User: The target is the HARP domain of rat SWI/SNF-related matrix-associated actin-dependent regulator of chromatin subfamily A-like protein 1.

Target sequence: KASCLRGMCLRTGDRFRVKIGYNKELIEVFKSLPSRRYDSFTKTWDFSMSDYRALMKAVERLSTVSLQPLE

Starting minibinder: GNEEPHEARFMQDMAEADEEMQFIFDDALEALLAEGANSPLARRILRIFYDEYGERNARRMRAVLFAQFRRRRAQL

Structure prediction before any mutation:
């Protein structure tokens, strides 16, 4: 892939946070997940761990985004 | 606070619209603070905002964005 937006995940208890820049396809993935929250103060998105597998699976299909998994 | 009334109204309108608008604004501001007023990344983000929310909202966003960028730079 010639250009790829990169980001990372950080687990915080029963939720995980995603720090990444804007990408329309990615935001559509975020909006499809019931536990999504956006915190404008920290400029991060976070989700319940129950949505983790679904989020990572959907992002894997995006050619423009690479999200480093937890661990 | 230090915001002009039109900035505060735009920020409120944005927050009421959806979290995507807030994120686009925040990402563009971060790009400007990292790369300066001529940031190619910020310009690309503003183009995306224009495409998603239309010309009127894009002009409002740009005006508020650069006002906040200048204010943040002046506080360093």
């Amino acid at each position: 892939k010639a250009s790829c937006l990169r980001g990372m995940c950080l687990r915080t208890g029963d939720r995980f946070r995603v720090k990444i820049g804007y990408n329309k396809e990615l935001i559509e993935v975020f909006k499809s997940l019931p536990s999504r929250r956006y915190d404008s103060f920290t400029k991060t998105w976070d989700f319940s761990m129950s949505d983790y597998r679904a989020l990572m699976k959907a992002v894997e299909r995006l050619s423009t985004v690479s999200l480093q998994p937890l661990e | 606070g230090n915001e002009e009334p039109h900035e505060a109204r735009f920020m409120q309108d944005m927050a009421e619209a959806d979290e995507e608008m807030q994120f686009i604004f925040d990402d563009a501001l971060e790009a400007l603070l990292a790369e300066g007023a001529n940031s190619p990344l910020a310009r690309r983000i503003l183009r995306i905002f224009y495409d998603e929310y239309g010309e009127r909202n894009a002009r409002r966003m740009r005006a508020v964005l650069f006002a906040q960028f200048r204010r943040r730079r002046a506080q360093l």

All structures and changes in binding here are predictions, not measurements. In round 1, what do the binder edits E19D, I24M and D27N do?

Expert: They are predicted to boost binding and become the baseline. All three sit in helix 2 and keep their main partners: D19 forms a salt bridge with target R36, M24 rests against target Y22, and N27 hydrogen-bonds to that tyrosine's backbone. Such similar contacts leave the gain unexplained.

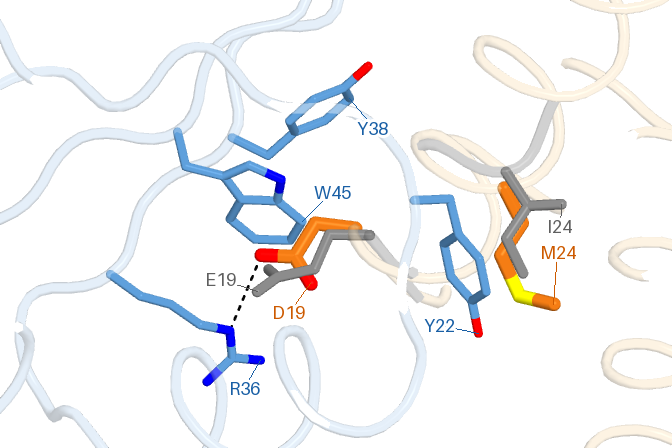
E19D and I24M, with old side chains in gray, new ones in orange, and target Y22, R36, Y38 and W45 in blue. Only one of the repeated predictions is pictured each time, with dashes for its possible hydrogen bonds; some don't hold up in repeat predictions, and the text doesn't count them.

User: What about D19E and E20Y in round 2?

Expert: The pair is predicted to diminish binding sharply. Binder E20 pairs with target K24 and K31 in the baseline, but the variant cannot be placed reliably. Since D19E merely restores the starting residue, the bulky tyrosine is the likelier cause.

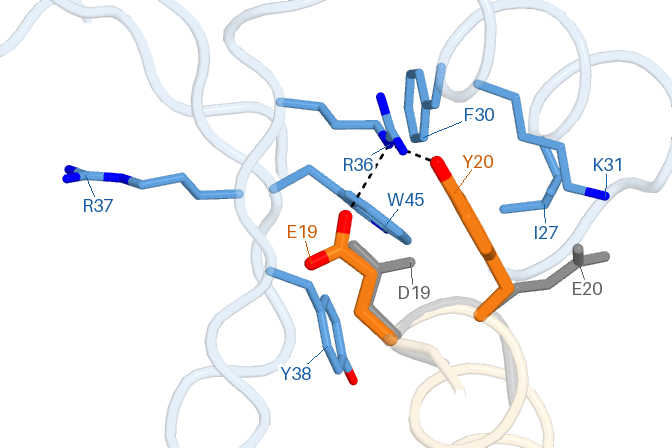
E20Y and D19E with target I27, K31, R36 and Y38.

User: Round 3 combines D19M, F23L and N27W. What happens?

Expert: Predicted binding diminishes greatly, and no dependable complex emerges. The edits remove the charge facing target R36, enlarge a small hydrogen-bonding residue, and take away the binder's F23 ring, which lies among target G21, Y22, I27, Y38 and W45. Any of these could matter.

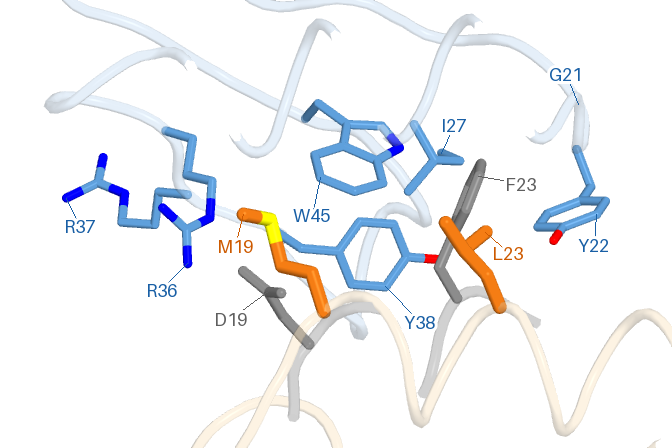
F23L and D19M with target Y22, I27, R36, Y38 and W45.

User: And F23L, I48W and E52W in round 4?

Expert: These are predicted to diminish binding severely, leaving the binder's position uncertain. Besides losing the F23 ring, the binder gains two large side chains in helix 3, where I48 grazed target Y22 and E52 paired with target K24.

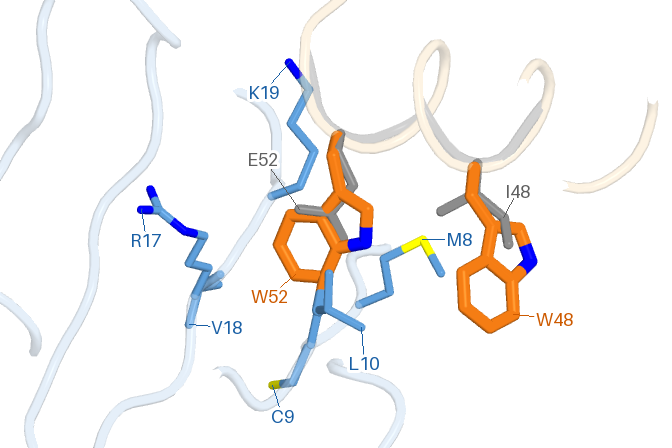
E52W and I48W with target M8, L10, R17 and K19, the old binder overlaid on the new pose.

User: How do D19T and F23M fare in round 5?

Expert: They greatly diminish predicted binding. Threonine cannot keep the salt bridge to target R36, and methionine lacks a flat face for the target's aromatic residues. Without a trustworthy structure, both explanations remain inferences.

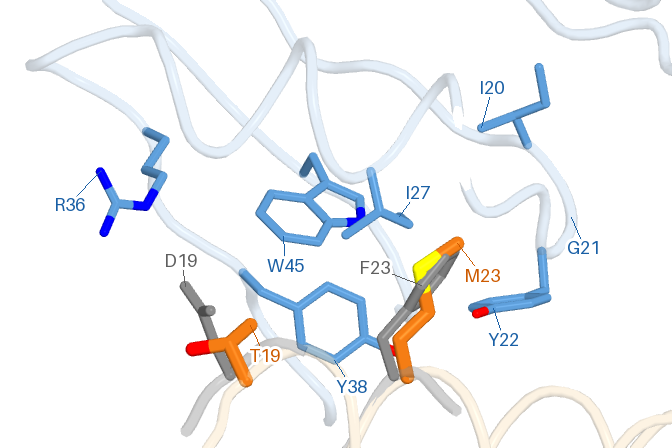
F23M and D19T with target Y22, R36, Y38 and W45.

User: Round 6 brings E20A and F23S. What follows?

Expert: Binding is predicted to diminish steeply, with no settled arrangement. Alanine gives up the salt bridges to target K24 and K31, while small, polar serine presumably leaves the phenylalanine's hydrophobic site unfilled.

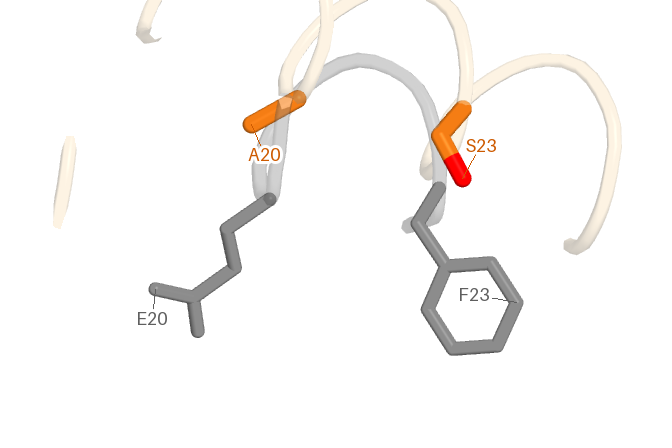
F23S and E20A, with the old binder overlaid on the new pose.

User: What do F23W, M24L and N27S do in round 7?

Expert: They probably diminish binding, though the prediction leaves some doubt. Binder W23 keeps the phenylalanine's partners, reaches target L26 and F30, and hydrogen-bonds to the backbone of target I20. Binder L24 and S27 still meet target Y22. However, the binder's D19 and E20 lose their respective bridges to target R36 and K24, so the larger ring may come at its neighbors' expense.

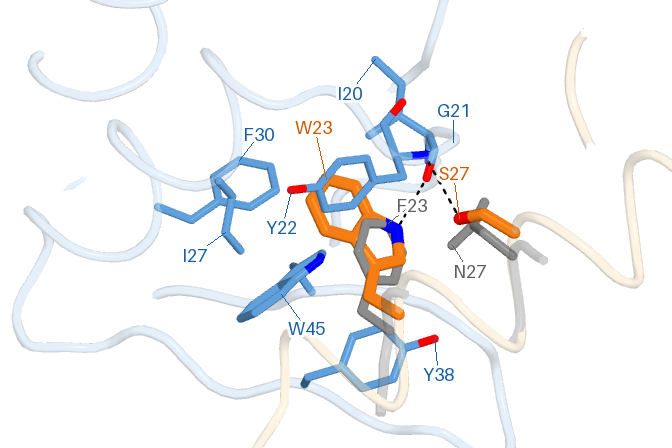
F23W and N27S with target I20, Y22, F30, Y38 and W45.

User: And round 8, with D19Y, Q22N and M24L?

Expert: This set is predicted to diminish binding heavily, and its contacts are unreliable. The binder loses the acid facing target R36 and shortens the side chain lying against target Y38 and S40. M24L also appears in the milder round 7, which points toward the other edits.

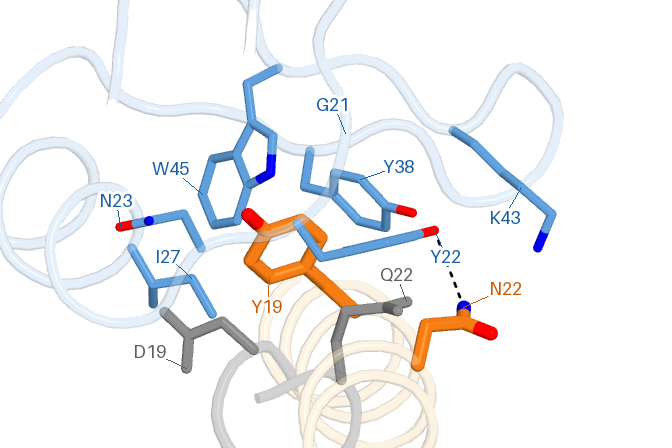
D19Y and Q22N with target Y22, Y38, K43 and W45, the old binder overlaid on the new pose.

User: Round 9 pairs Q22L with E52D. What results?

Expert: Predicted binding diminishes. Binder L22 still touches target Y38 and S40, and D52 keeps the salt bridge to target K24 but no longer packs against it. Elsewhere, binder D19 loses its bridge to target R36, and binder E20 its bridge to target K24, which may explain the decline.

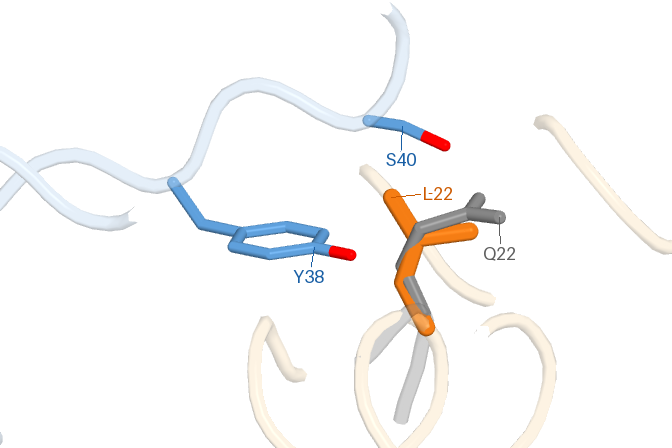
Q22L with target Y38 and S40.

User: What about I45V, I48W and E52Q in round 10?

Expert: These helix 3 edits are predicted to diminish binding. They reshape two side chains beside target Y22 and neutralize a partner of target K24. The modelled complex is too uncertain to show which matters.

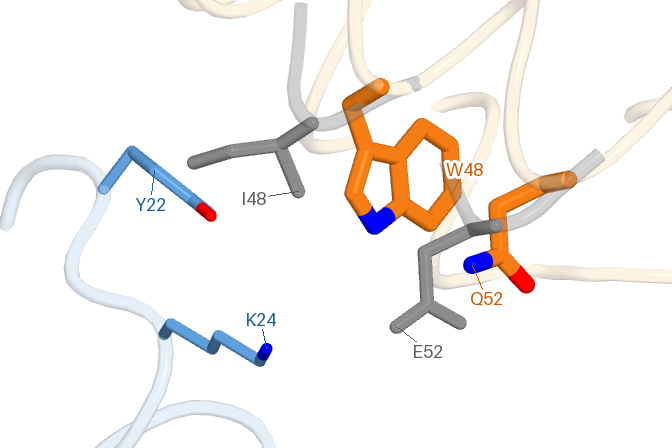
E52Q and I48W with target Y22 and K24.

User: How does round 11 go, with D19M and F23I?

Expert: Binding is expected to diminish greatly, and the binder finds no convincing placement. The charge facing target R36 disappears again, and branched isoleucine may fit poorly where a flat ring meets target Y38 and W45.

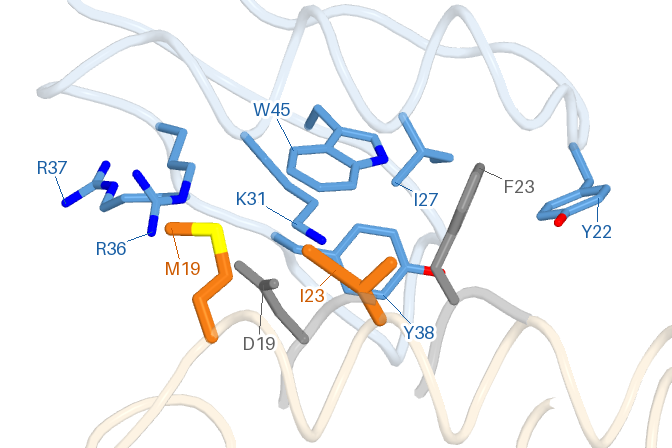
F23I and D19M with target Y22, I27, R36, Y38 and W45.

User: Round 12 combines E20A, I48D and E52D. What happens?

Expert: They are predicted to boost binding greatly and become the baseline. Where binder I48 only brushed target Y22, D48 hydrogen-bonds to it and lies against target K24. Binder A20 gives up two salt bridges but touches target K31 and removes a negative charge near target E28. Binder D52 still pairs with target K24, and binder D18 gains a bridge to target R36, although binder N27 loses its backbone hydrogen bond.

An acid may be better placed at binder position 48 than at 20. No edit is isolated, though, and E20A and E52D both appear in earlier losing combinations.

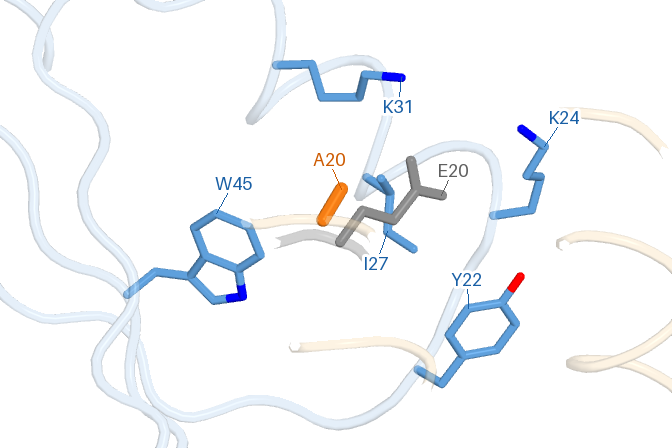
E20A with target Y22, K24, I27, K31 and W45.

User: What do D19P and D52R do in round 13?

Expert: Predicted binding is essentially unchanged, so the baseline stays. Binder P19 touches only target W45, and both bridges to target R36 vanish. Binder R52 trades target K24 for a salt bridge with target E28, turning a likely repulsion into attraction. The losses and gains may cancel.

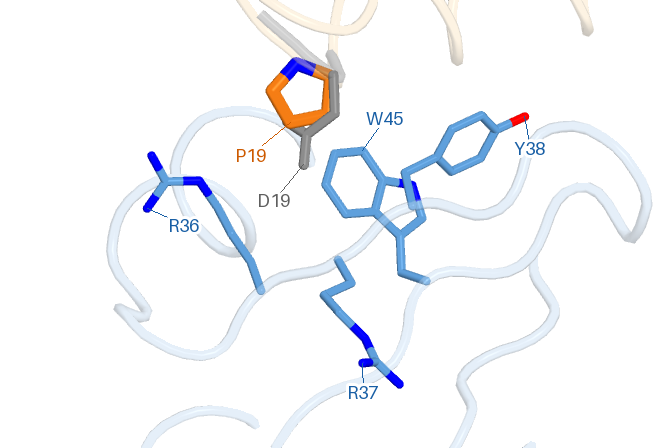
D19P with target R36, R37, Y38 and W45.

User: And D26N with R47E in round 14?

Expert: Binding is predicted to hold about steady, and neither edit is kept. Binder D26 hydrogen-bonds to target Y38 and S40 and touches K43, whereas N26 keeps only the Y38 bond, suggesting that the charge is dispensable. Binder position 47 has no lasting target contact in either form.

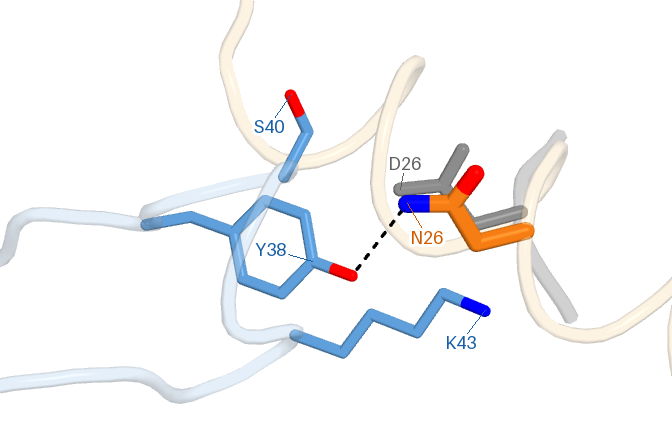
D26N with target Y38, S40 and K43.

User: Round 15 brings F23Q and D26W. What follows?

Expert: The prediction is for sharply diminished binding. Binder Q23 hydrogen-bonds to target W45 but loses target Y22, while binder W26 forfeits the hydrogen bonds to target Y38 and S40. A new polar bond seems a poor exchange for these interactions.

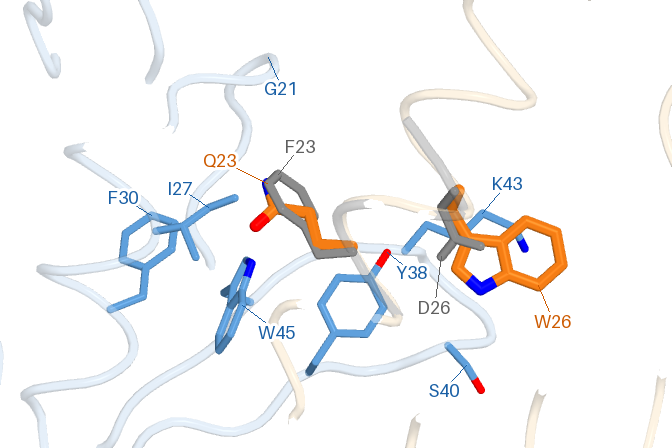
F23Q and D26W with target I27, Y38, S40, K43 and W45.

User: How do F23S and E30D fare in round 16?

Expert: They are predicted to diminish binding. Binder D30 preserves the bridge to target K43, so suspicion falls on S23, which hydrogen-bonds to target W45 but no longer reaches target Y22 or I27. The bridges to target R36 also disappear.

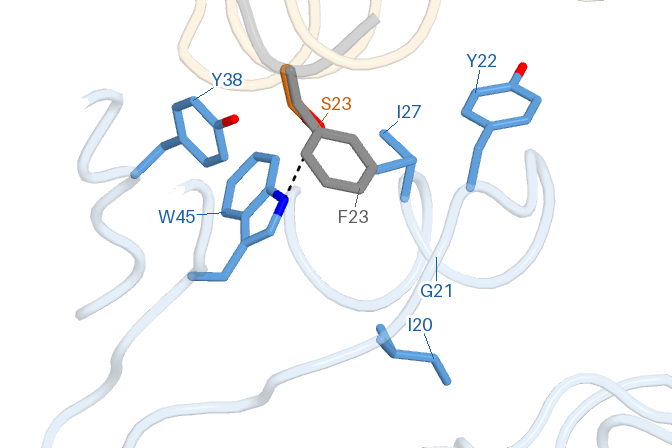
F23S with target Y22, I27, Y38 and W45.

User: What about Q22V and R44E in round 17?

Expert: Together they boost predicted binding and join the baseline. Binder V22 stays against target Y38 but loses glutamine's hydrogen bond to target S40. Binder E44 skims target Y22, where arginine had no steady contact. New hydrogen bonds link binder D19 to the target's Y38 backbone and binder Y53 to target K31, while binder E30 loses its bridge to target K43. The benefit may therefore be indirect.

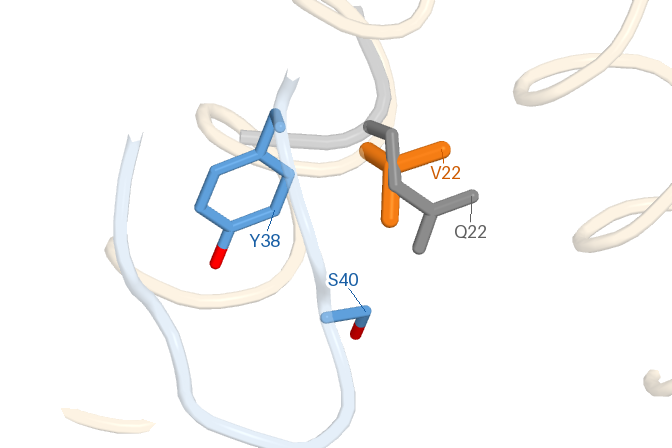
Q22V with target Y38 and S40.

User: Round 18 combines F23L, D26Y and E44W. What happens?

Expert: Modelled binding diminishes drastically, with no reliable structure. The binder loses its central ring, replaces the small partner of target Y38 and S40, and adds bulk near target Y22. Their effects cannot be separated.

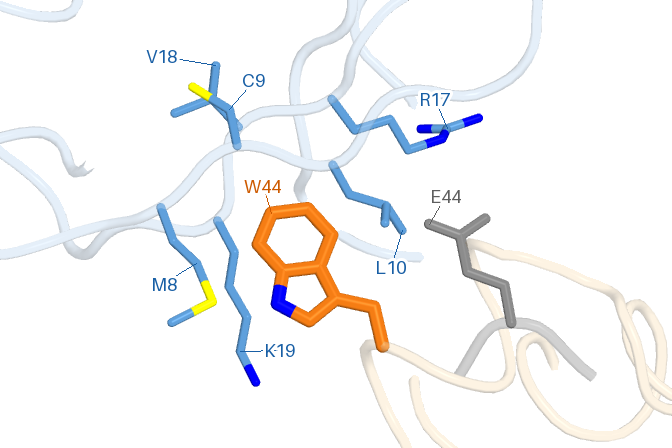
E44W with target M8, L10, R17 and K19, the old binder overlaid on the new pose.

User: And F23M with D26N in round 19?

Expert: This pair is predicted to diminish binding. Binder M23 touches the same residues as phenylalanine, N26 keeps only its bond to target Y38, and binder M24 loses target Y22 and I27. Since D26N appears tolerated in round 14, losing the rigid ring is the likelier cause.

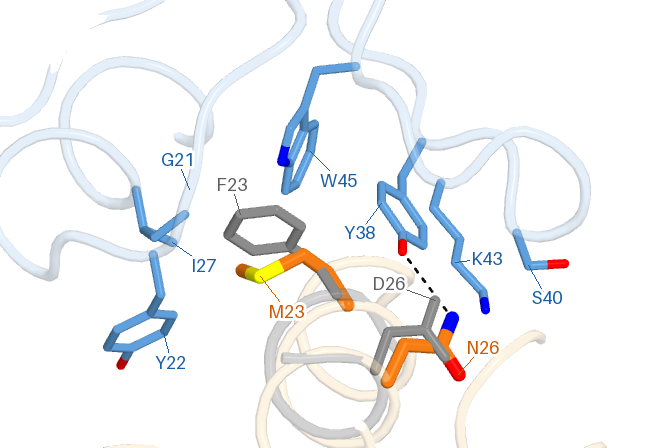
F23M and D26N with target Y22, I27, Y38, S40 and W45.

User: Which design is best overall?

Expert: The round 17 design, carrying E19D, E20A, Q22V, I24M, D27N, R44E, I48D and E52D. These edits are predicted to boost binding greatly over the start, and the interface is modelled with confidence.

Final sequence: GNEEPHEARFMQDMAEADDAMVFMFDNALEALLAEGANSPLAREILRDFYDDYGERNARRMRAVLFAQFRRRRAQL

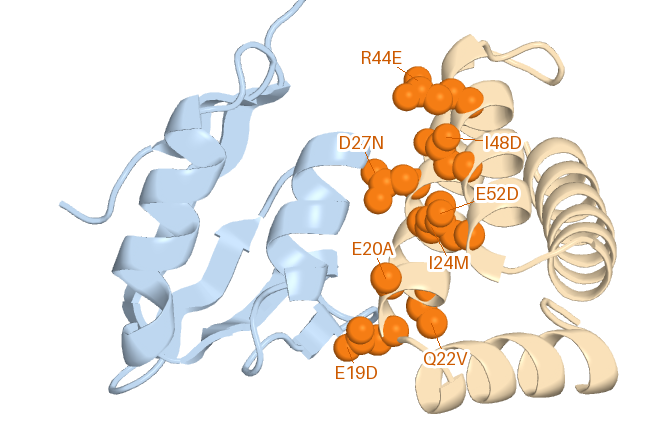
The whole final complex, with the target pale blue, the binder pale orange, and side chains that differ from the start as orange spheres.

User: What does this target want from a binder?

Expert: The predictions favor phenylalanine at binder position 23, set among target Y22, I27, Y38 and W45. Every variant replacing it fares worse, tryptophan less certainly, though always alongside other edits. Around it, binder M24, N27 and I45 cover target Y22, and binder V22 meets target Y38.

At the rim, they favor short acids: binder D18 and D19 for target R36, binder D48 for target Y22, and binder D52 for target K24 and K31. Positions 19 and 52 have some latitude, since proline and arginine are tolerated together. A small residue suits binder position 20, Y53 offers target K31 a hydrogen bond, and either aspartate or asparagine at binder position 26 can bond to target Y38.

The predictions argue against aliphatic or polar replacements for binder F23, and against large aromatics at binder positions 19, 20, 26, 27, 44, 48 and 52, which appear only in losing combinations.